A tryptophan, set in a helix and neighboured by glutamates and lysines, is the most distinctive residue of this site on a bacterial HIT domain-containing protein. The binder is a 71-residue minibinder. All structures and binding effects here come from computation, not measurement.

Target sequence: MPLPKPTYKKPREQINSFEESTWHANDTPFYETEQVAVFKDLYPCTEGHLLFIPKQNEPDYIAEAYKLAYRCGEQWMEEEKIDGFNVGQNRGKCAGQTIMWPHVHFIPRKDGDIKNGQKGNGIRLSFPNGDHKEYY

Starting binder: RKYRLSERQAFFLTVEMAFEEFFGGGFSDDAFDAFLRSQGVDDPGDLSPEAFRETISAFDRDQNRRRRAAQ

Backbone model:
């Protein structure tokens, strides 16, 4: 059984350091450098969903989190353990950010993991109102 | 067994271990150590990061073969 979805609660509006984050307070990273800590997502959308969390809210730290997430995916792709992956972050409430400290999502993918005959959920679908010019 | 690995080597190994936690049957330090010895690798830290990544992949294939051969 997956964890229950959170009930309504106001997201923390201001998180001023990685040390104030709930990840630092409540969890142990399975990988950590001076720049990035990596955690399992507590509400995974699929098995293997990871968060790569920069230790500073600075572009170089955020870029390092992206780099490590991409390396993880490349390794699993090369070993033929997954068929693809998505890497990205939600910046701002309108983009879906709920925890106000940067965190990079890594979501491993397998062929056929889209159900109900729907099209894939590529990065374009993060903005569903766009004109995608599909063949119909 | 504890190896002195570069940051990139340690990352590759940790990612492999994480995969085994999520999808596989687990990672055995003893089996990995034995595999390194069978390949003539005394200190995996002396391998380039690419060669180390390839060694991890080879270990995975070897473990699959050994499990099948033990049937």
């Amino acid at each position: 059984m997956p964890l229950p979805k959170p009930t309504y609660k106001k997201p923390r509006e201001q998180i001023n350091s990685f040390e104030e984050s709930t990840w630092h307070a409540n969890d142990t990273p399975f990988y950590e450098t001076e720049q990035v800590a990596v955690f399992k997502d507590l509400y995974p959308c699929t098995e293997g969903h990871l968060l790569f969390i920069p230790k500073q809210n600075e572009p170089d730290y955020i870029a390092e989190a992206y780099k490590l997430a991409y390396r993880c995916g490349e390794q699993w792709m090369e070993e033929e353990k997954i068929d693809g992956f998505n890497v990205g972050q939600n910046r701002g409430k309108c983009a879906g950010q709920t925890i106000m400290w940067p965190h990079v999502h890594f979501i491993p993918r397998k062929d056929g993991d889209i159900k109900n005959g729907q099209k894939g959920n590529g990065i374009r679908l993060s903005f569903p109102n766009g004109d995608h010019k599909e063949y119909y | 067994r504890k190896y002195r690995l570069s940051e990139r080597q340690a990352f590759f190994l940790t990612v492999e271990m994480a995969f085994e936690e999520f999808f596989g049957g687990g990672f055995s330090d003893d089996a990995f150590d034995a595999f390194l010895r069978s390949q003539g690798v005394d200190d995996p830290g002396d391998l380039s990061p690419e060669a180390f990544r390839e060694t991890i992949s080879a270990f995975d294939r070897d473990q699959n073969r050994r499990r099948r051969a033990a049937q």

Each candidate makes substitutions in the running best, initially the starting binder, and is compared with it.

## Candidate 1

What follows from F23T in binder helix 1 and D60S in helix 3?

The pair ranks better and becomes the running best. The starting binder cannot be placed reliably on the target, so there are no old contacts to compare. Now T23 grazes target E47, while S60 rests against target E79 and hydrogen-bonds to K81. Removing a negative charge beside E79 may help, though neither substitution is tested alone.

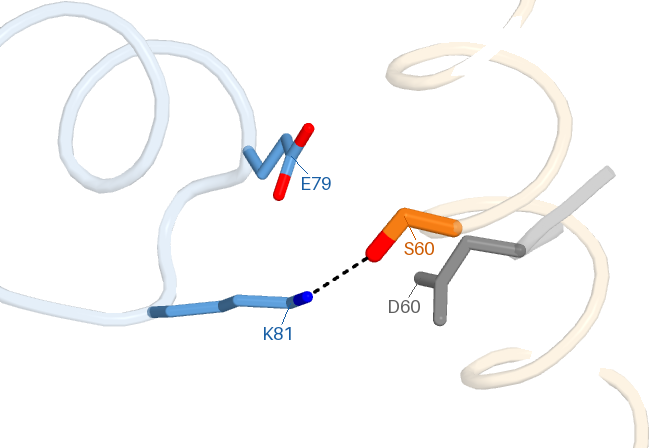
D60S beside target E79 and K81, with the old side chain gray, the new one orange and target residues blue. Here and below, any dashes link polar atoms that lie close in one sampled model; the text counts only contacts that most of the models share.

## Candidate 2

How do F19S and T23F, both in helix 1, fare?

They score far above the running best and are carried forward. Binder F19 lay against target W76 and K81; serine keeps the W76 contact and hydrogen-bonds to E79. Where T23 only brushed target E47, the restored phenylalanine nestles among E47, W76, K81, I82, P108 and K110. Binder V15 also gains contact with target Q75 and W76. A small residue at 19 may let the helix settle while the ring at 23 fills a pocket.

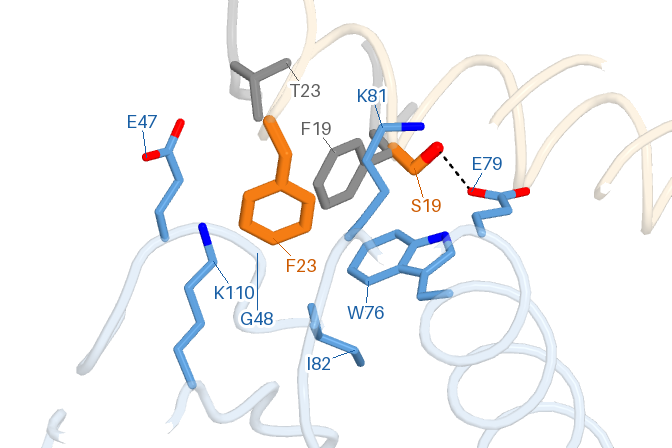
T23F and F19S with target E47, W76, E79, K81, I82 and K110.

## Candidate 3

What do E7T and T14L do in helix 1?

The modelled interaction gets far weaker. Binder E7 leaned on target T33, which T7 hardly reaches. Binder T14 met both F30 and Y31 on a target strand, whereas leucine meets only Y31. The hydrogen bond from binder S19 to target E79 also disappears, suggesting a shifted helix, but either substitution could be responsible.

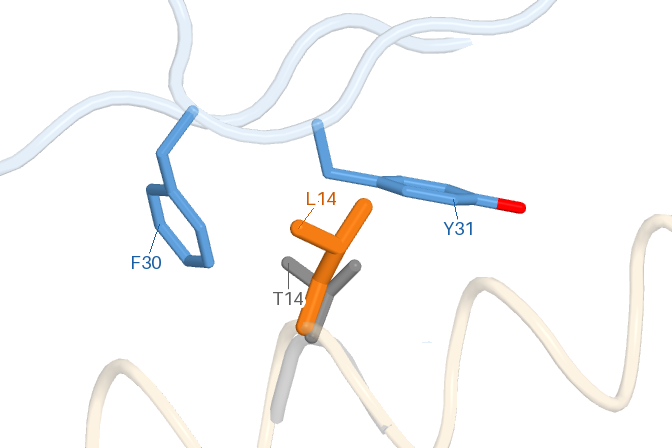
T14L beside target F30 and Y31.

## Candidate 4

How does F11Y, which adds a hydroxyl in helix 1, compare?

It ranks worse. Binder F11 sits among target Y31, L68, R71 and C72. Tyrosine hydrogen-bonds to the L68 backbone but gives up R71 and C72, so accommodating the hydroxyl appears to cost more packing than the bond repays.

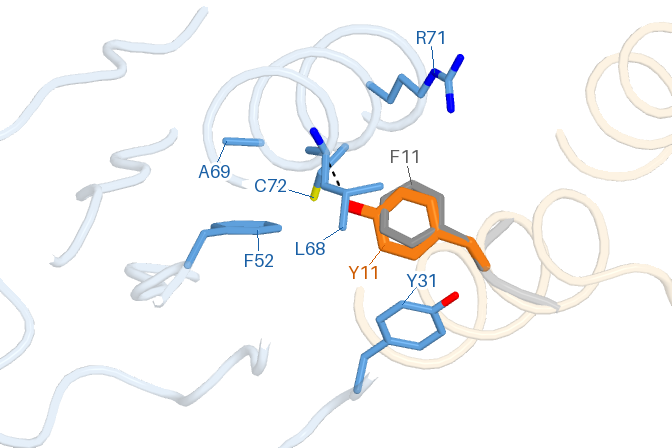
F11Y among target Y31, L68, R71 and C72.

## Candidate 5

What happens with E7S and F22E, toward opposite ends of helix 1?

Together they are predicted to impair binding greatly. S7 loses the contact with target T33. Binder F22 spanned target K40, E47, G48, L50 and W76; glutamate forms a salt bridge with K40 and a hydrogen bond to the G48 backbone, but leaves the other three. Polar links seem a poor exchange for the ring's broad surface.

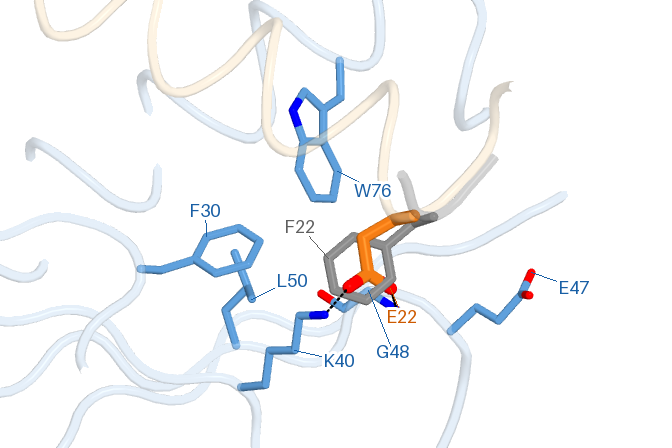
F22E with target K40, E47, G48, L50 and W76.

## Candidate 6

Where does S57N, in helix 3, rank?

It scores below the running best. Serine hydrogen-bonded to target E78, while the larger asparagine only skims E78 and E79. Binder R53 gains links to target Q75 and E79, but binder F12, S19 and F23 each lose an interaction. Helix 3 may be adjusting at the expense of helix 1.

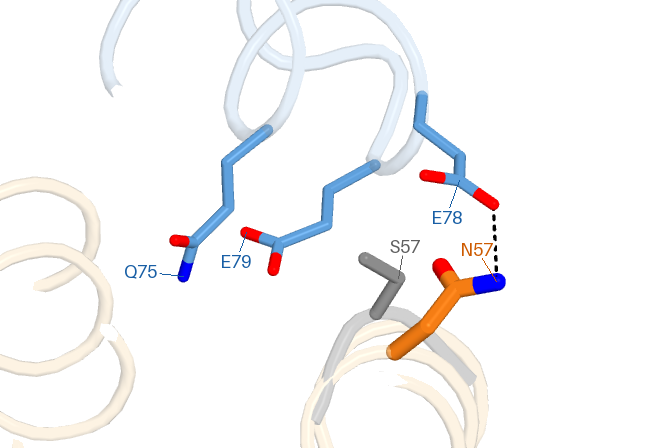
S57N near target Q75, E78 and E79.

## Candidate 7

What comes of reversing a helix 1 charge with E16R?

The substitution is predicted to be damaging. Binder E16 lay close to the like charge of target E79, yet arginine forms no salt bridge there and scarcely meets Q75 or E79. Binder S60 also switches its hydrogen bond from target K81 to E79. An opposite charge apparently offers little without suitable geometry.

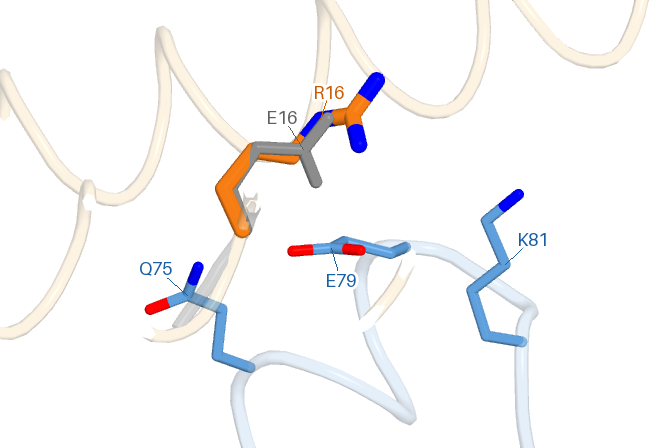
E16R near target Q75, E79 and K81.

## Candidate 8

What is the effect of F22D in helix 1?

It ranks far worse. The binder no longer has a dependable modelled position, so its new contacts are unknown. A short, charged aspartate presumably cannot cover the surface that the ring occupied, including hydrophobic target L50 and W76.

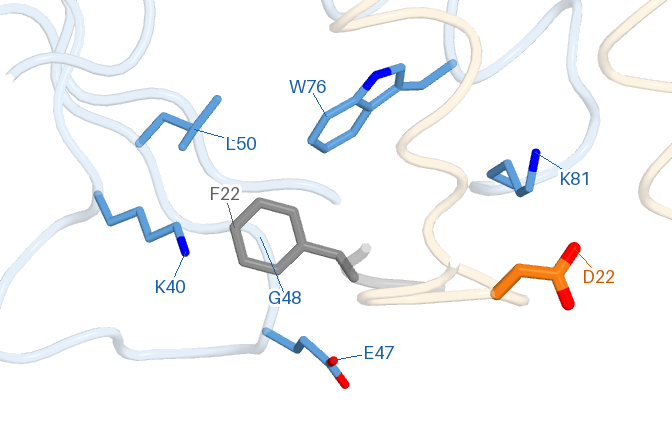
F22D laid onto the earlier design's pose, with target K40, E47, G48, L50 and W76.

## Candidate 9

How does the binder respond to S19E in helix 1 and S60D in helix 3?

Its modelled interaction becomes much weaker. The serines hydrogen-bonded to target E79 and K81, respectively. Both new acids form salt bridges with K81, but both also sit near the negative E79, and binder E20 loses its own bridge to K81. Crowding these charges together probably outweighs the attraction.

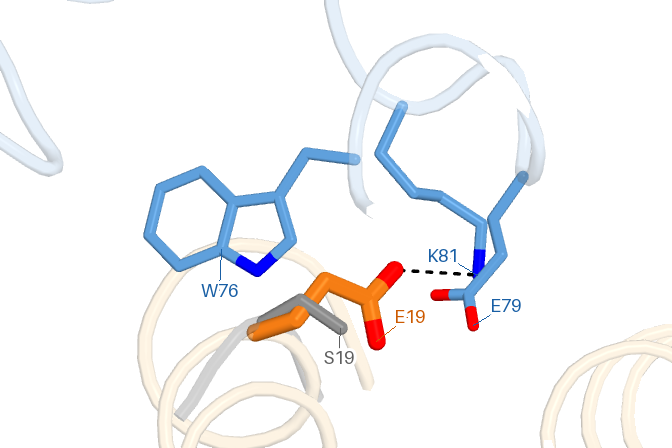
S19E beside target W76, E79 and K81.

## Candidate 10

What about E7Y with S19L, both in helix 1?

This candidate scores far below the running best. Binder E7 touched target T33, and S19 touched W76 and bonded to E79, but the variant cannot be positioned with confidence. Leucine cannot make serine's side-chain hydrogen bond and may be too bulky, although the tyrosine could also contribute.

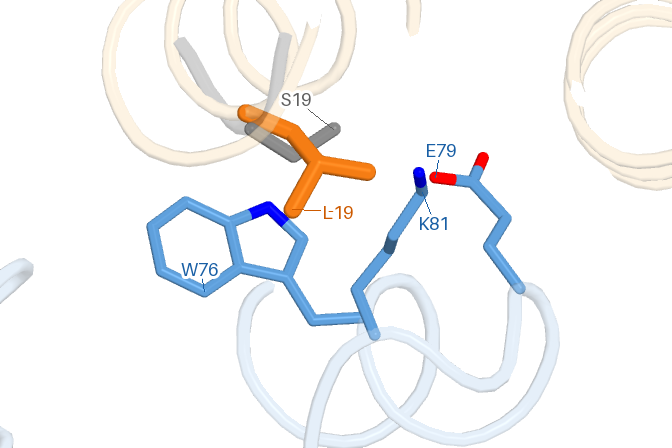
S19L with target W76, E79 and K81.

## Candidate 11

What results from shortening two helix 1 side chains with E16A and E21D?

The pair is predicted to be tolerated, ranking about the same, and is not kept. Alanine removes the like charge near target E79 but makes almost no contact. Neither acid at binder position 21 has a steady partner here. Relieving repulsion at 16 may be insufficient by itself.

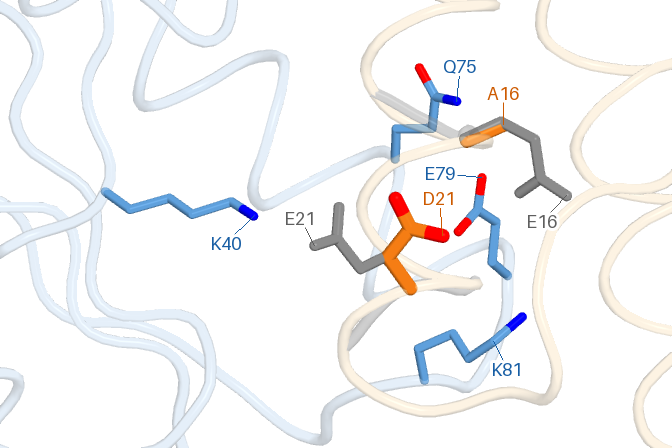
E16A and E21D with target K40, Q75, E79 and K81.

## Candidate 12

How do the helix 1 neighbours E21K and F22V perform?

They are predicted to be highly damaging. Binder position 21 has no steady contact before or after. Valine retains only target E47 from the ring's former partners, and binder F23 loses target P108 and K110. Lost aromatic bulk is the likelier cause, though it is not isolated.

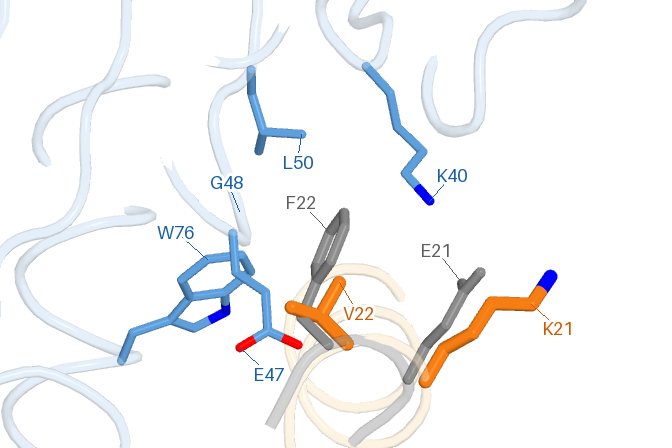
F22V and E21K with target K40, E47, G48, L50 and W76.

## Candidate 13

Where do F23L in helix 1 and I56V in helix 3 leave the design?

It ranks far worse. Leucine keeps target E47 and W76 but misses K81, I82, P108 and K110, and binder F22 slips off E47 and W76. Binder position 56 stays at the fringe of target Q75 and E79. This points to an underfilled pocket at 23, even with a hydrophobic replacement.

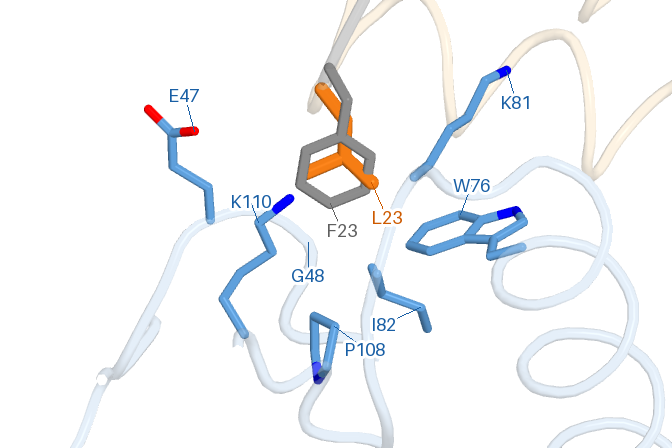
F23L among target E47, W76, K81, I82, P108 and K110.

## Candidate 14

What does F22E do on its own?

The modelled interaction gets weaker. Glutamate again bonds to target K40 and the G48 backbone while abandoning E47, L50 and W76. The drop is smaller than in candidate 5, implying that E7S added a cost there. It is also smaller than with F22D, perhaps because the longer acid can reach these polar partners.

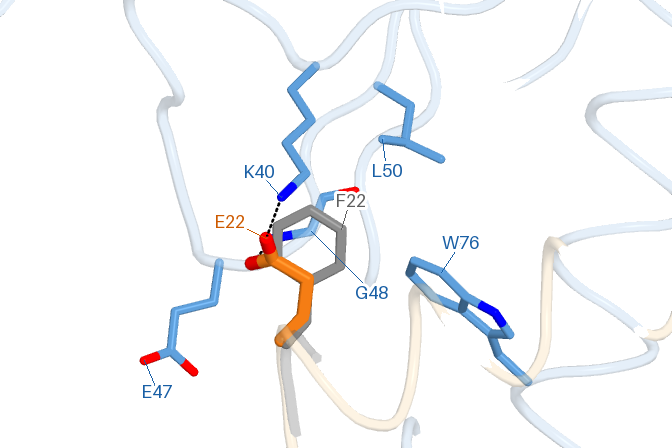
F22E beside target K40, E47, G48, L50 and W76.

## Candidate 15

How do two lysines, S19K in helix 1 and R53K in helix 3, compare?

They score far below the running best. K53 preserves the salt bridge to target E78. K19 replaces serine's hydrogen bond to target E79 with a salt bridge, but binder V15 loses target Q75 and W76, and binder E20 loses its bridge to target K81. A long side chain at 19 plausibly disturbs its neighbours, whichever charge it carries.

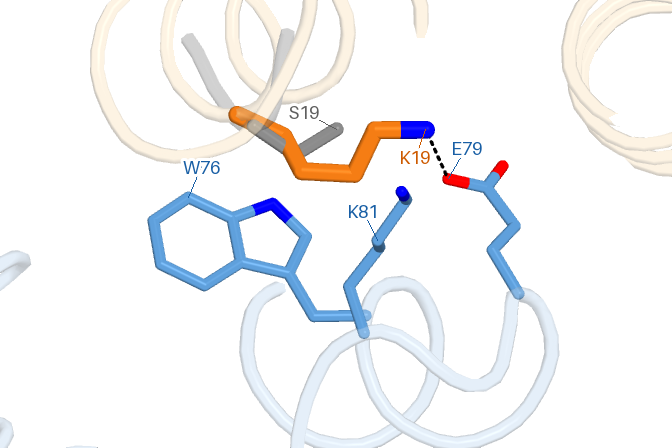
S19K beside target W76, E79 and K81.

## Candidate 16

What follows from E20V in helix 1 and R61H in helix 3?

They are predicted to impair binding. Histidine keeps arginine's hydrogen bond to the target E78 backbone and its contacts with E79 and E80. Valine forfeits the salt bridge to target K81. Helix 1 gains contacts near its start and loses some at 19, 22 and 23, so that bridge may help hold its far end down.

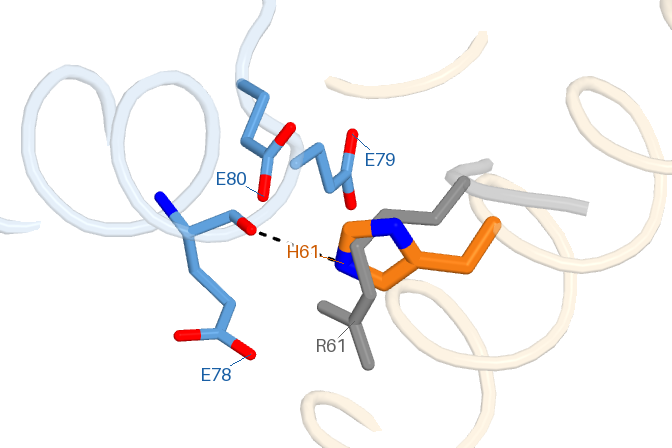
R61H beside target E78, E79 and E80.

## Candidate 17

How does E16N, an amide in place of a helix 1 acid, fare?

It ranks better and becomes the running best. Where glutamate set a like charge beside target E79, asparagine lies against that residue and hydrogen-bonds to it. Binder A18, S19 and S60 gain interactions with target F30, K81 and E79, respectively. Since alanine and arginine also removed the acid without a gain, the well-placed hydrogen bond is the likely advantage.

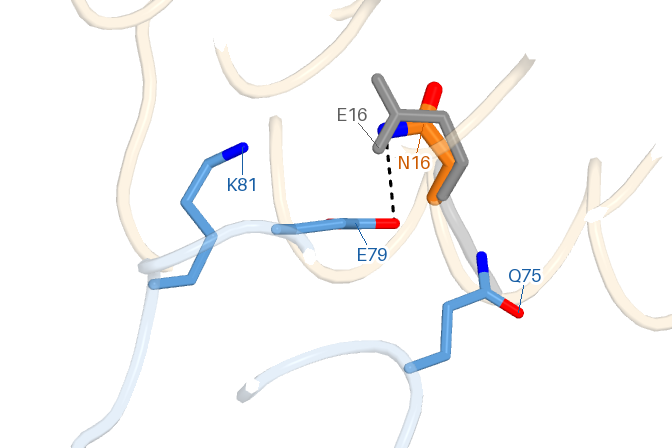
E16N near target Q75, E79 and K81.

## Candidate 18

What does M17I do in helix 1?

It scores about level with the running best and is not kept. Neither side chain has a lasting target contact, which probably explains the indifference.

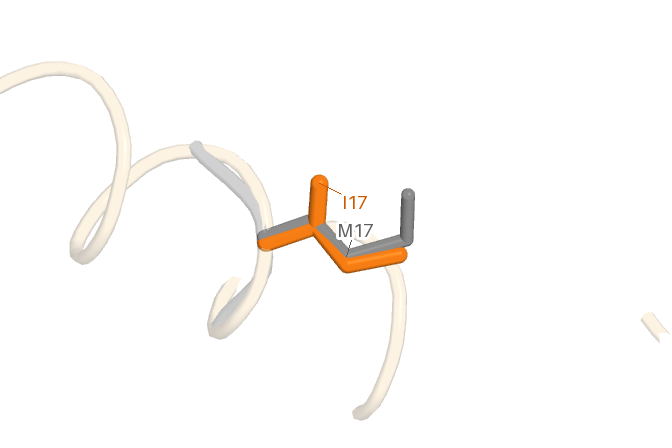
M17I, with no target residue close enough to be drawn.

## Candidate 19

Where does A10I, in helix 1, rank?

It ranks about the same and is not kept. Alanine had no steady contact, and isoleucine merely brushes target Y31, while binder S19 loses touch with target K81. Extra bulk at this edge seems to add little.

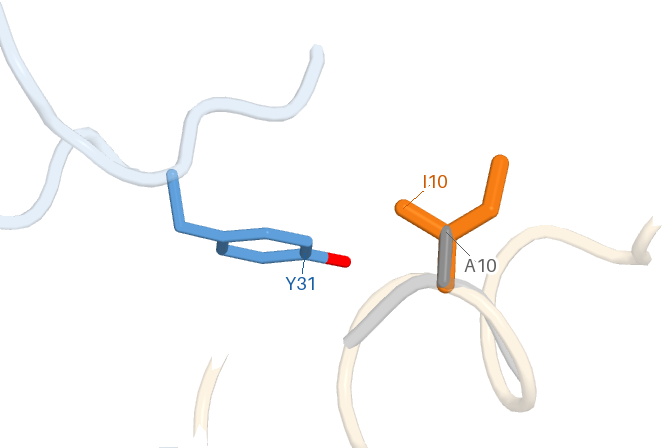
A10I beside target Y31.

## The overall best and what the target favors

Candidate 17 is the overall best and ranks far better than the start, with a confidently predicted interface. It carries E16N, F19S and D60S, with the original F23 restored.

Final binder: RKYRLSERQAFFLTVNMASEEFFGGGFSDDAFDAFLRSQGVDDPGDLSPEAFRETISAFSRDQNRRRRAAQ

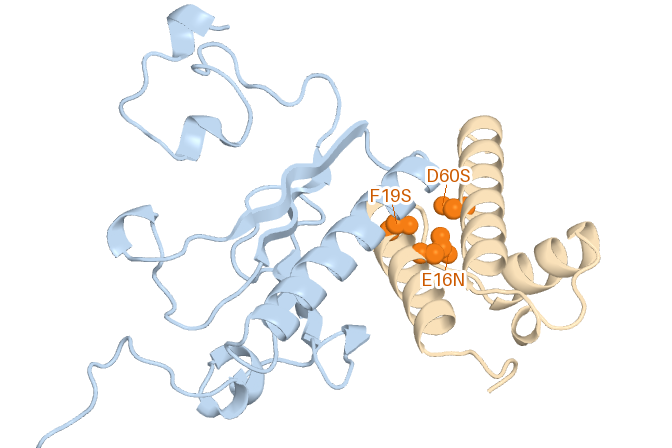
The whole final complex, with the target pale blue, the binder pale orange and side chains that differ from the start as orange spheres.

The predictions favor three phenylalanines on binder helix 1: F11 against target Y31, L68, R71 and C72, and F22 and F23 around target W76. Between them, binder T14 and V15 add packing against the target's strand and helix.

Around target E79 and K81, they favor compact, neutral hydrogen bonders: asparagine at binder position 16 and, judging from paired substitutions, serine at 19 and 60. Binder S57 suits target E78, while binder E20 and R53 supply salt bridges to target K81 and E78. Binder positions 10 and 17 tolerate the isoleucines tried.

The predictions argue against shrinking or charging the rings at 22 and 23, adding a hydroxyl at 11, enlarging 19 or 57, and placing acids beside target E79. In these models, a new salt bridge or hydrogen bond seldom makes up for lost aromatic packing.